# Fitting a nanobody to a helix and a strand edge on a DUF4180 protein

This site asks a binder to handle two kinds of chemistry at once. A helix carrying charged and polar side chains lies beside a strand with greasy side chains and exposed backbone. Covering the greasy parts tends to be favorable, but polar groups that lose their water need new partners.

The target is a DUF4180 domain-containing protein from the Bacteroidota/Chlorobiota group, possibly just one domain of it: MKIILIIGMNTHTIDYTNPELPKGITAEMIEQGTKATVNKLSSIGFQAELFLIDAGTVAPGNLEQLVRRVNYDGIVVGNGIRGVASNFILFEQIINIIHENAPKSKIIFNTLPNNTDEAVKRWL

The starting nanobody is: EVQLVESGGGVVQPGGSLRLSCAASGFTFSKEYMYWYRQAAGIERELIASIFNETNTDYVDSVKGRFTISRDNSENTMYLQMNSLRAEDTGLYYCAALVSRRESPNLIRAYHYWGQGTLVTVSS

Predicted starting complex, target first:
Amino acid sequence: MKIILIIGMNTHTIDYTNPELPKGITAEMIEQGTKATVNKLSSIGFQAELFLIDAGTVAPGNLEQLVRRVNYDGIVVGNGIRGVASNFILFEQIINIIHENAPKSKIIFNTLPNNTDEAVKRWL
Amino acid sequence: EVQLVESGGGVVQPGGSLRLSCAASGFTFSKEYMYWYRQAAGIERELIASIFNETNTDYVDSVKGRFTISRDNSENTMYLQMNSLRAEDTGLYYCAALVSRRESPNLIRAYHYWGQGTLVTVSS
């Protein structure tokens, strides 16, 4: 069974007044979407785990330790990181952590909130 | 501790109906996806239906239009109404849940839990 890590923002730490976020987005909407993604991946034979980063994190050392210890087949970086300009440096840090510590893992990007299962299937 | 207990299985003639129940405990029932799986002899266990809420249900094609999954969050119980039963529906029916647990401050993992199954036999 293949194991997927999904990296996203901790919804309780997000500034929802940030104009870079989709209009009307709420913590509940993000959390329900994430749970739907985990459910869909499970239904097609993938075990998914969530790594949630607090807003304002500069160097996610806990992520480095995790991906060094666990051999994930794929790592999905959520749009709340890669698609939010104020998170660009964090996104760069995440990519380099994966590159250095999990080079055999596929880095995967969903293009819509509901198509992570299709994105995972492109590579795994 | 998570417990799932199925009931309602039995012997029924082709074209008949049965209603399965799954009593759940040990987690926040309303916040997790619930599933029905079935296993026919010599075949691996197959997902047949899933439910999060009344507007978020899914079915495998072979049961669409004949089976209805539902849940009662006040009773912590999931149901499967099976109509127009066929010989190929014979098997052991399992209740399952995908329960999210926080493993560390940043890491959430989803775990599958299973009932012991209830037998459905469709024979003339």

All structures and effects on binding here are computed, not measured. Numbering runs sequentially along each chain and follows no antibody scheme. Each trial modifies the incumbent, the best design so far, and changed residues always belong to the binder.

At the start, the binder's CDR1 lies against the helix around target Lys35 and Asn39, while CDR3 pairs its backbone with target Leu50 and Leu52 in the strand.

## Trial 1: Y33S/N106Y/A110F

Tyr33 rests on target Lys35, Ala36 and Asn39. Asn106 touches target Phe51 and hydrogen-bonds to Leu52 and Asn62, while Ala110 hardly reaches target Val38 and Ala48.

The set is predicted to improve binding and becomes the incumbent. Ser33 gives up most of its helix contact, Tyr106 packs against target Phe51 and Asn62 with backbone pairing intact, and Phe110 covers target Val38 and Leu50. Filling the space between helix and strand plausibly helps, though no single change can be credited.

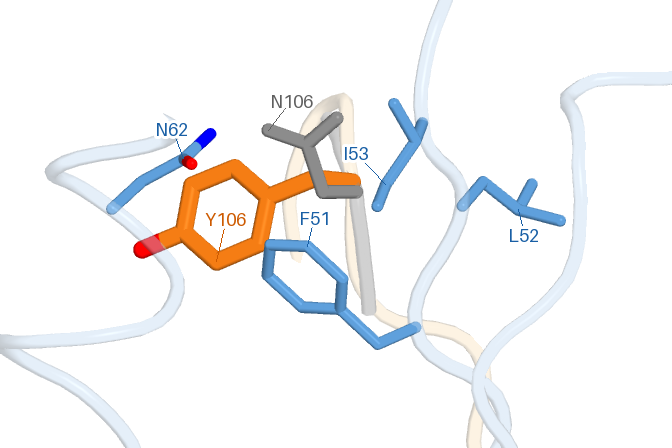
N106Y, with the old side chain in gray, the new one in orange, and target Phe51, Leu52, Ile53 and Asn62 in blue. Each close-up shows one of several predicted models, with close polar atoms joined by dashes; the text counts only contacts that most of the models share.

## Trial 2: S33D/Y106H/F110I

Ser33 grazes target Lys35, Tyr106 lies on target Phe51 and Asn62, and Phe110 on target Val38 and Leu50.

The result is a large predicted loss. Asp33 gains a salt bridge to target Lys35, and His106 and Ile110 keep the same packing partners. The contacts don't explain the drop, but smaller side chains may fill these sites less well.

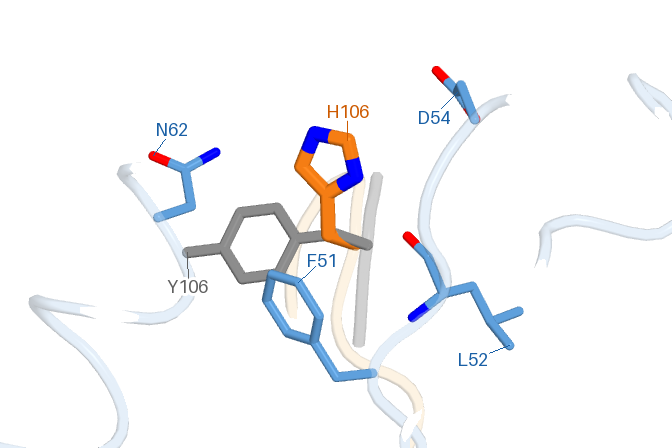
Y106H beside target Phe51, Leu52 and Asn62.

## Trial 3: F52L/N56D/R109L

In CDR2, Phe52 touches target Gln32 and Ala36, and Asn56 hydrogen-bonds to that glutamine. Arg109 forms a salt bridge with target Glu49 but sits near target Arg69.

Predicted binding is essentially unchanged, so the incumbent stays. Binder Leu52 retains target Gln32, Asp56 only brushes it, and Leu109 leans on target Glu49. Relief of charge repulsion may offset the lost salt bridge.

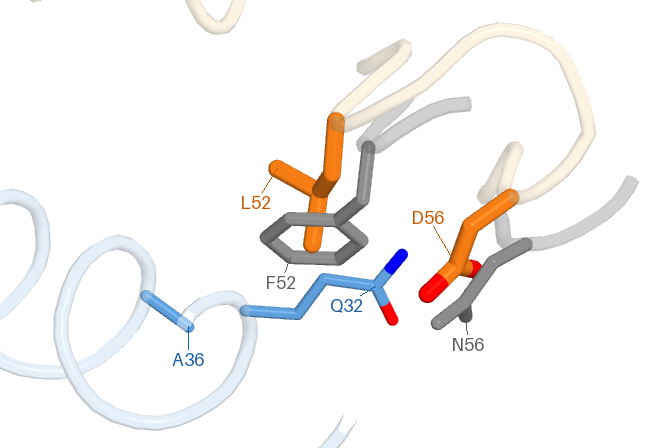
F52L/N56D with target Gln32 and Ala36.

## Trial 4: Y106Q/F110L/H112K

Tyr106 and Phe110 supply rings along the strand, and His112 hydrogen-bonds to target Asn39 and Ser42.

This variant is inferior by the score. Gln106 hydrogen-bonds to target Asn62, Leu110 still meets target Val38 and Leu50, and Lys112 keeps only the bond to target Asn39. New polar contacts apparently fail to repay the packing of the rings.

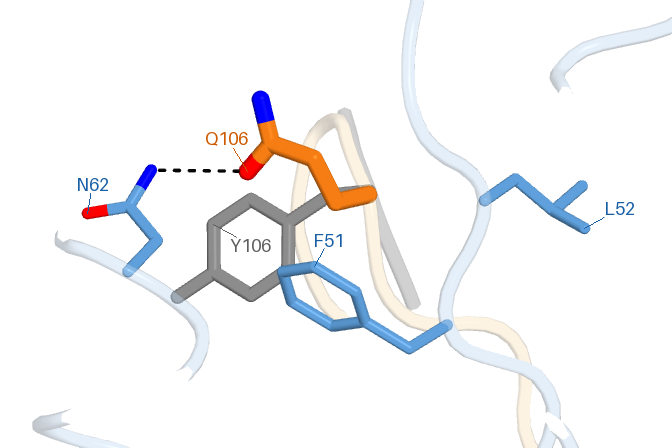
Y106Q against target Phe51, Leu52 and Asn62.

## Trial 5: F110A/H112D

Phe110 spans target Val38 and Leu50, while His112 sits at target Asn39 and Ser42.

The predicted effect is strongly negative. No reliable bound arrangement emerges, so new contacts cannot be described. An emptied hydrophobic site and a carboxylate that is costly to desolvate are both possible causes.

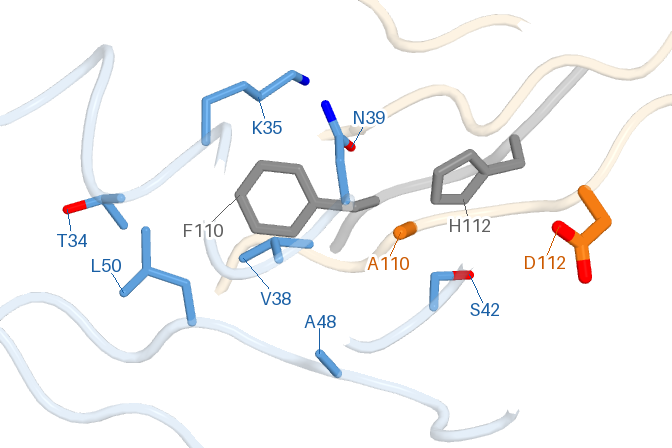
F110A/H112D with target Val38, Asn39, Ser42 and Leu50.

## Trial 6: Y106F/R109L/F110L

Tyr106 contacts target Phe51 and Asn62, Arg109 pairs with target Glu49, and Phe110 covers target Val38 and Leu50.

These changes are predicted to impair binding severely. All three positions keep their packing partners, but the salt bridge goes. Since R109L belongs to a neutral set in trial 3, suspicion falls on the missing ring at 110 or hydroxyl at 106.

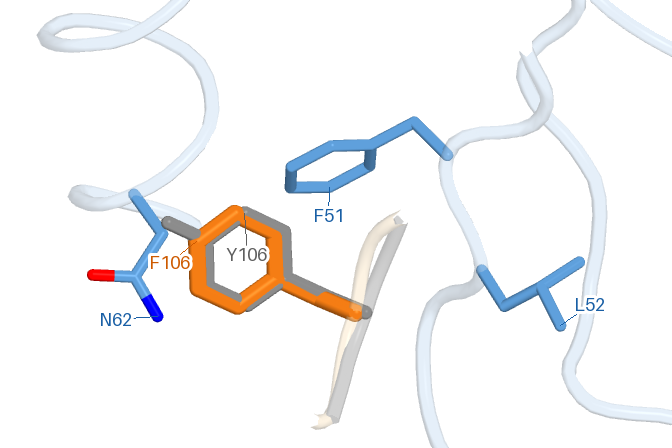
Y106F next to target Phe51, Leu52 and Asn62.

## Trial 7: F52H/Y106M/I108E

Phe52 touches target Gln32 and Ala36, and Tyr106 target Phe51 and Asn62. Ile108 nestles against target Leu50 and Leu52.

A predicted loss follows. His52 loses target Ala36, Met106 loses target Asn62, and Glu108 keeps only its backbone bond to target Leu50. Backbone pairing survives while packing thins, and a charge is probably a poor neighbor for the leucines.

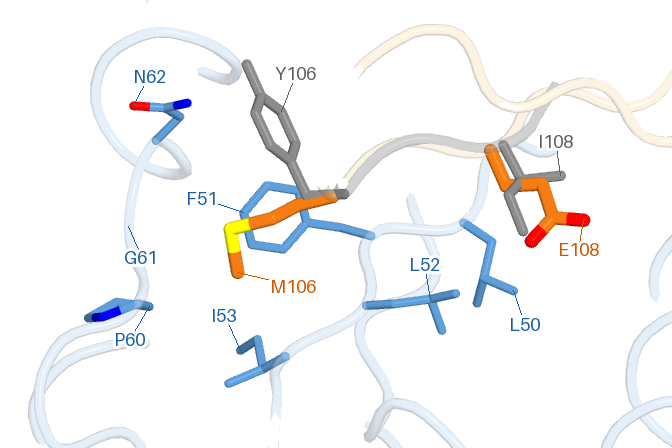
Y106M/I108E along target Leu50, Phe51, Leu52 and Asn62.

## Trial 8: L98T/R102K/F110E

Leu98 lies on target Lys35 and Val38, Arg102 skims target Leu52, and Phe110 bridges target Val38 and Leu50.

By the score, the variant is far inferior. Thr98 and Glu110 retain only target Val38, and Lys102 has no lasting partner. The likely cost is putting polar groups over a hydrophobic patch.

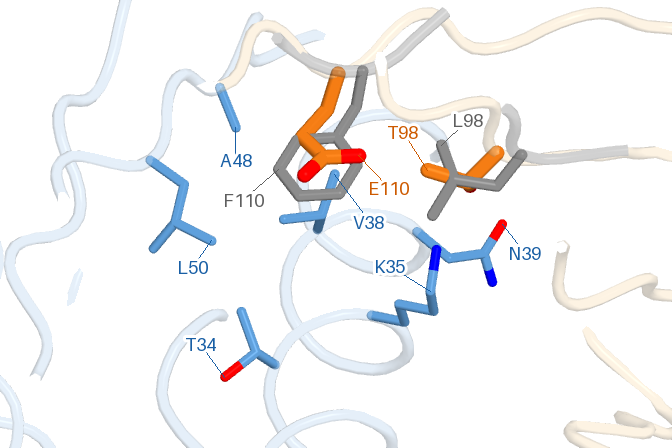
F110E/L98T around target Lys35, Val38 and Leu50.

## Trial 9: F52L/L98V/L107Y

On the helix, Phe52 meets target Gln32 and Ala36, and Leu98 target Lys35 and Val38. Leu107 rests on target Leu66.

Predicted binding falls sharply. Binder Leu52 loses target Ala36, Val98 trades target Lys35 for Asn39, and Tyr107 adds a hydrogen bond to target Glu49. F52L seems tolerated in trial 3, so shorter reach at 98 or extra bulk at 107 is the likelier problem.

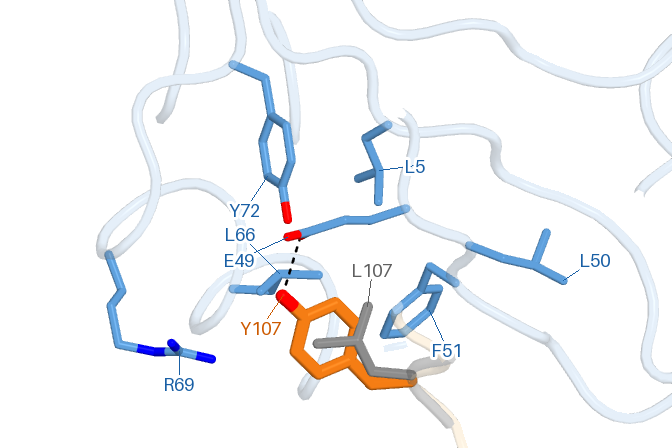
L107Y among target Glu49, Phe51, Leu66 and Arg69.

## Trial 10: N56S/Y106N/F110A

Asn56 hydrogen-bonds to target Gln32. Tyr106, on target Phe51 and Asn62, and Phe110, on target Val38 and Leu50, revert to their starting residues.

The predicted loss is large. Ser56 keeps its bond and Asn106 regains its original ones, but Ala110 scarcely reaches the target. The salt bridge from binder Glu32 to target Lys35 also disappears. This suggests that one or both rings matter to the gain in trial 1.

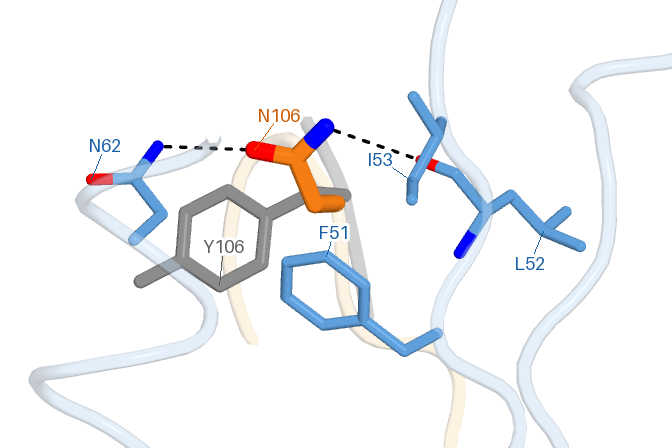
Y106N with target Phe51, Leu52, Ile53 and Asn62.

## Trial 11: N56D/E103V/F110A

Asn56 bonds to target Gln32, Glu103 has no regular partner, and Phe110 sits over target Val38 and Leu50.

The combination is predicted to impair binding greatly. The binder shifts on the target, with Asp56 and Val103 out of steady contact and Ala110 just grazing target Val38 and Ala48. Tyr106 is still present, which points toward Phe110 as an anchor without isolating it.

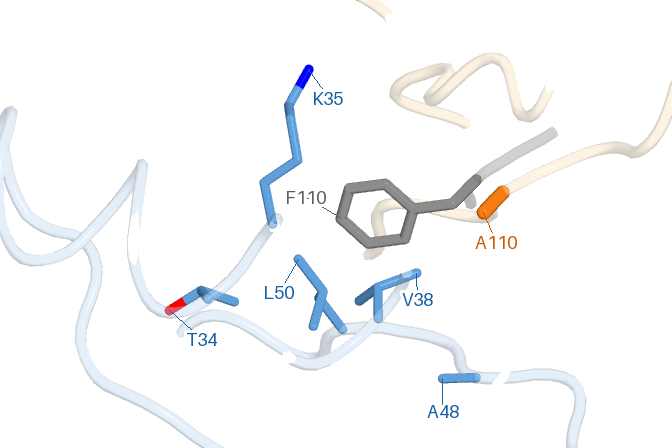
F110A facing target Val38, Ala48 and Leu50.

## Trial 12: N53S/S100F/F110P

Asn53 and Ser100 lightly touch target Gln32 and Lys35, respectively, while Phe110 occupies the patch at target Val38 and Leu50.

This design is much inferior by the score. Ser53 remains marginal, Pro110 meets target Val38 and Ala48, and Phe100 reaches target Lys35, Val38 and Leu50. A ring supplied from elsewhere does not rescue this set, perhaps because proline also constrains the loop.

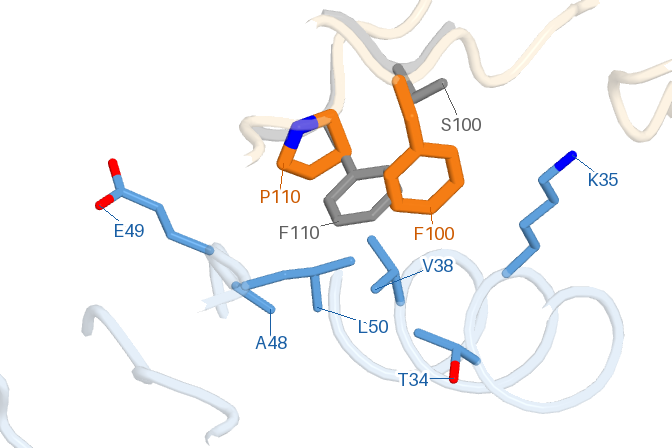
F110P/S100F near target Lys35, Val38, Ala48 and Leu50.

## Trial 13: Y106N/F110N/H112K

Tyr106 covers target Phe51 and Asn62, Phe110 covers target Val38 and Leu50, and His112 bonds to target Asn39 and Ser42.

The predicted effect is negative. Asn106 hydrogen-bonds to target Leu52 and Asn62, Asn110 exchanges target Leu50 for a bond to the Ala48 backbone, and Lys112 loses target Ser42. As in trial 4, hydrogen bonds seem an incomplete substitute for aromatic packing.

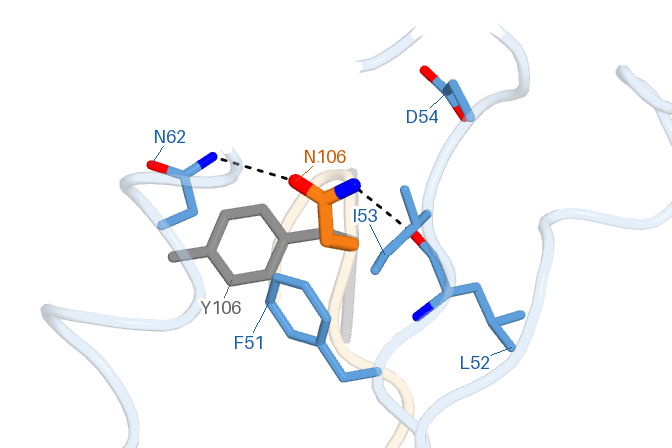
Y106N beside target Phe51, Leu52, Asp54 and Asn62.

## Trial 14: Y35L/Y106V/I108N

Tyr35 leans on target Asn39, Tyr106 on target Phe51 and Asn62, and Ile108 on target Leu50 and Leu52.

Together the changes bring a steep predicted loss. Leu35 hardly reaches its partner, Val106 keeps its neighbors with a smaller surface, and Asn108 loses target Leu52. Backbone pairing persists, so reduced side-chain coverage is a reasonable explanation.

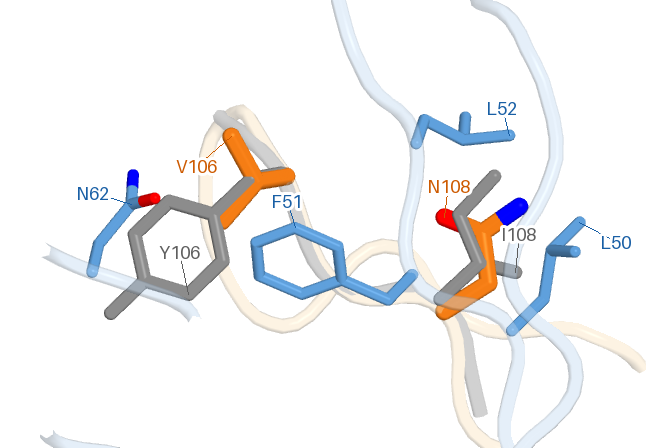
Y106V/I108N along target Leu50, Phe51, Leu52 and Asn62.

## Trial 15: Y35Q/L98A/H112L

All three positions face the helix: Tyr35 at target Asn39, Leu98 at target Lys35 and Val38, and His112 at target Asn39 and Ser42.

The set is predicted to impair binding. Gln35 adds a hydrogen bond to target Asn39, Ala98 makes only glancing contact, and Leu112 rests on target Ser42 without hydrogen bonds. A gap at 98 could be responsible, although the other changes cannot be excluded.

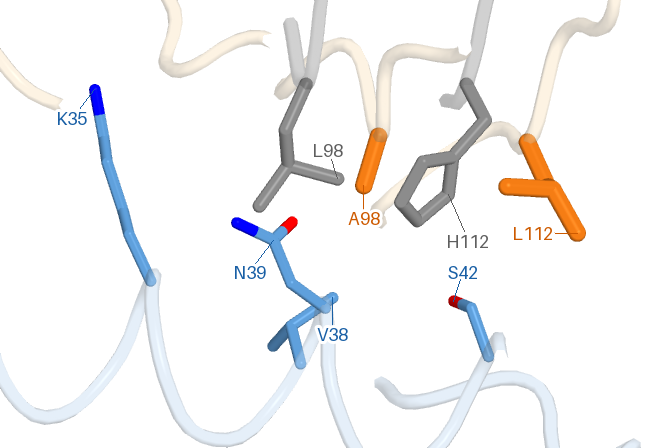
L98A/H112L against target Lys35, Val38, Asn39 and Ser42.

## Trial 16: E54S/T55G/Y111N

In the incumbent, still the design from trial 1, Glu54, Thr55 and Tyr111 make no sustained contact with the target.

The outcome is a predicted gain, and all three changes carry forward. Ser54 hydrogen-bonds to target Glu28 and Gln32, while Gly55 and Asn111 stay off the interface. Phe110 gains backbone pairing with target Ala48, though binder Glu32 loses its salt bridge. Removing a negative charge near target Glu28 may let CDR2 settle closer, possibly helped by glycine's flexibility.

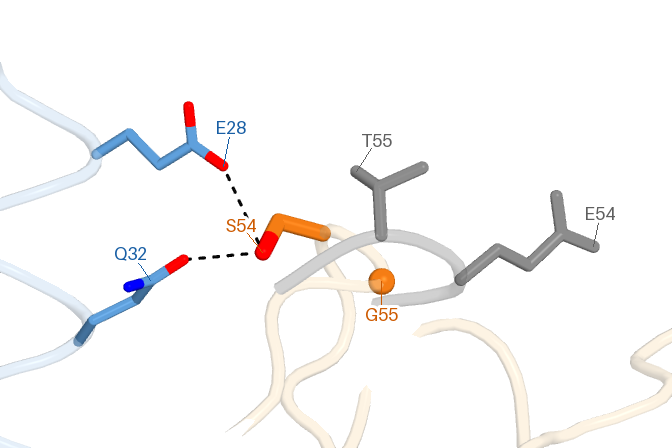
E54S/T55G near target Glu28 and Gln32, with the old binder overlaid on the new pose.

## Trial 17: S33Y/N56S/H112G

Ser33 brushes target Lys35, and Asn56 bonds to target Gln32. His112 now bonds to target Asn39 and packs against it and Ser42.

The predicted effect is heavily negative. Tyr33 lies on target Lys35, but Ser56 disengages, Gly112 scarcely meets target Ser42, and Ser54 loses its hydrogen bonds. The binder appears to loosen at both ends of its helix contact.

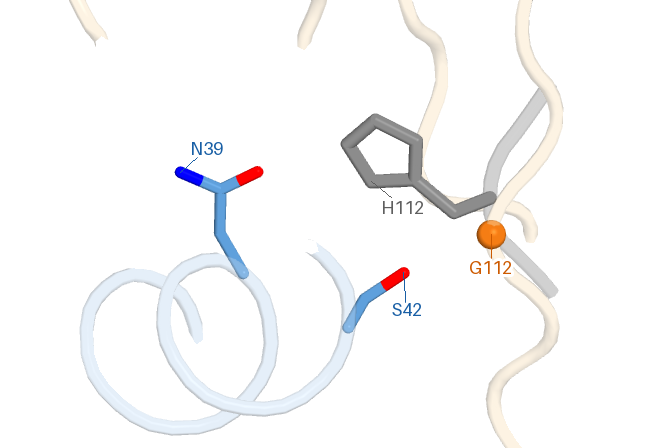
H112G with target Asn39 and Ser42.

## Trial 18: F52Y/H112L

Phe52 touches target Gln32, and His112 sits against target Asn39 and Ser42.

The pair is superior by the score and is kept. Tyr52 extends to target Lys35, Leu112 lies across target Ser42 and Ser43, and the Phe110 backbone gains a bond to target Gln47. A better fit may outweigh the lost histidine hydrogen bond. H112L also appears in the loss in trial 15, so either its companions decide these outcomes or its value depends on context.

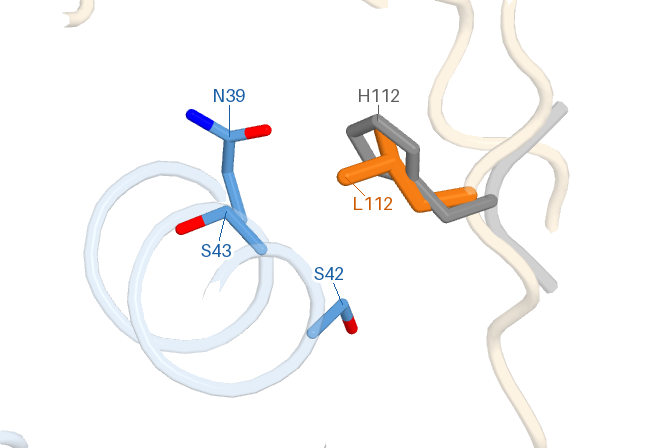
H112L beside target Asn39, Ser42 and Ser43.

## The resulting design: Y33S/F52Y/E54S/T55G/N106Y/A110F/Y111N/H112L

The overall best combines the changes from trials 1, 16 and 18: EVQLVESGGGVVQPGGSLRLSCAASGFTFSKESMYWYRQAAGIERELIASIYNSGNTDYVDSVKGRFTISRDNSENTMYLQMNSLRAEDTGLYYCAALVSRRESPYLIRFNLYWGQGTLVTVSS

It is predicted to bind far better than the starting nanobody, and its interface is modelled with confidence.

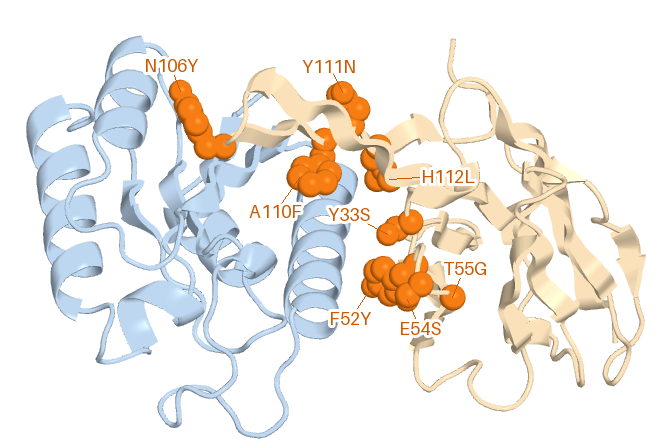
The whole final complex, with the target in pale blue, the binder in pale orange, and side chains that differ from the start as orange spheres.

## What this target wants from a binder

The predictions favor a CDR3 whose backbone at 106, 108 and 110 pairs with target Leu52, Leu50 and Ala48, with substantial side chains covering the adjacent surface. The best-supported choice is Phe110 over target Val38 and Leu50: every set that replaces it fares worse, although it is never changed alone. Tyr106 on target Phe51 and the aliphatic Leu98, Leu107 and Ile108 complete this core.

Along the helix, the predictions favor neutral hydrogen-bonding residues, Ser54 and Asn56, at target Glu28 and Gln32. Tyr52 and Leu112, favored as a pair, add packing farther along. The salt bridge from Arg109 to target Glu49 looks more negotiable.

They disfavor sets that shrink the core side chains or place carboxylates at 108 or 110. Here an extra hydrogen bond or salt bridge repeatedly fails to rescue predicted binding when core side chains are pared back.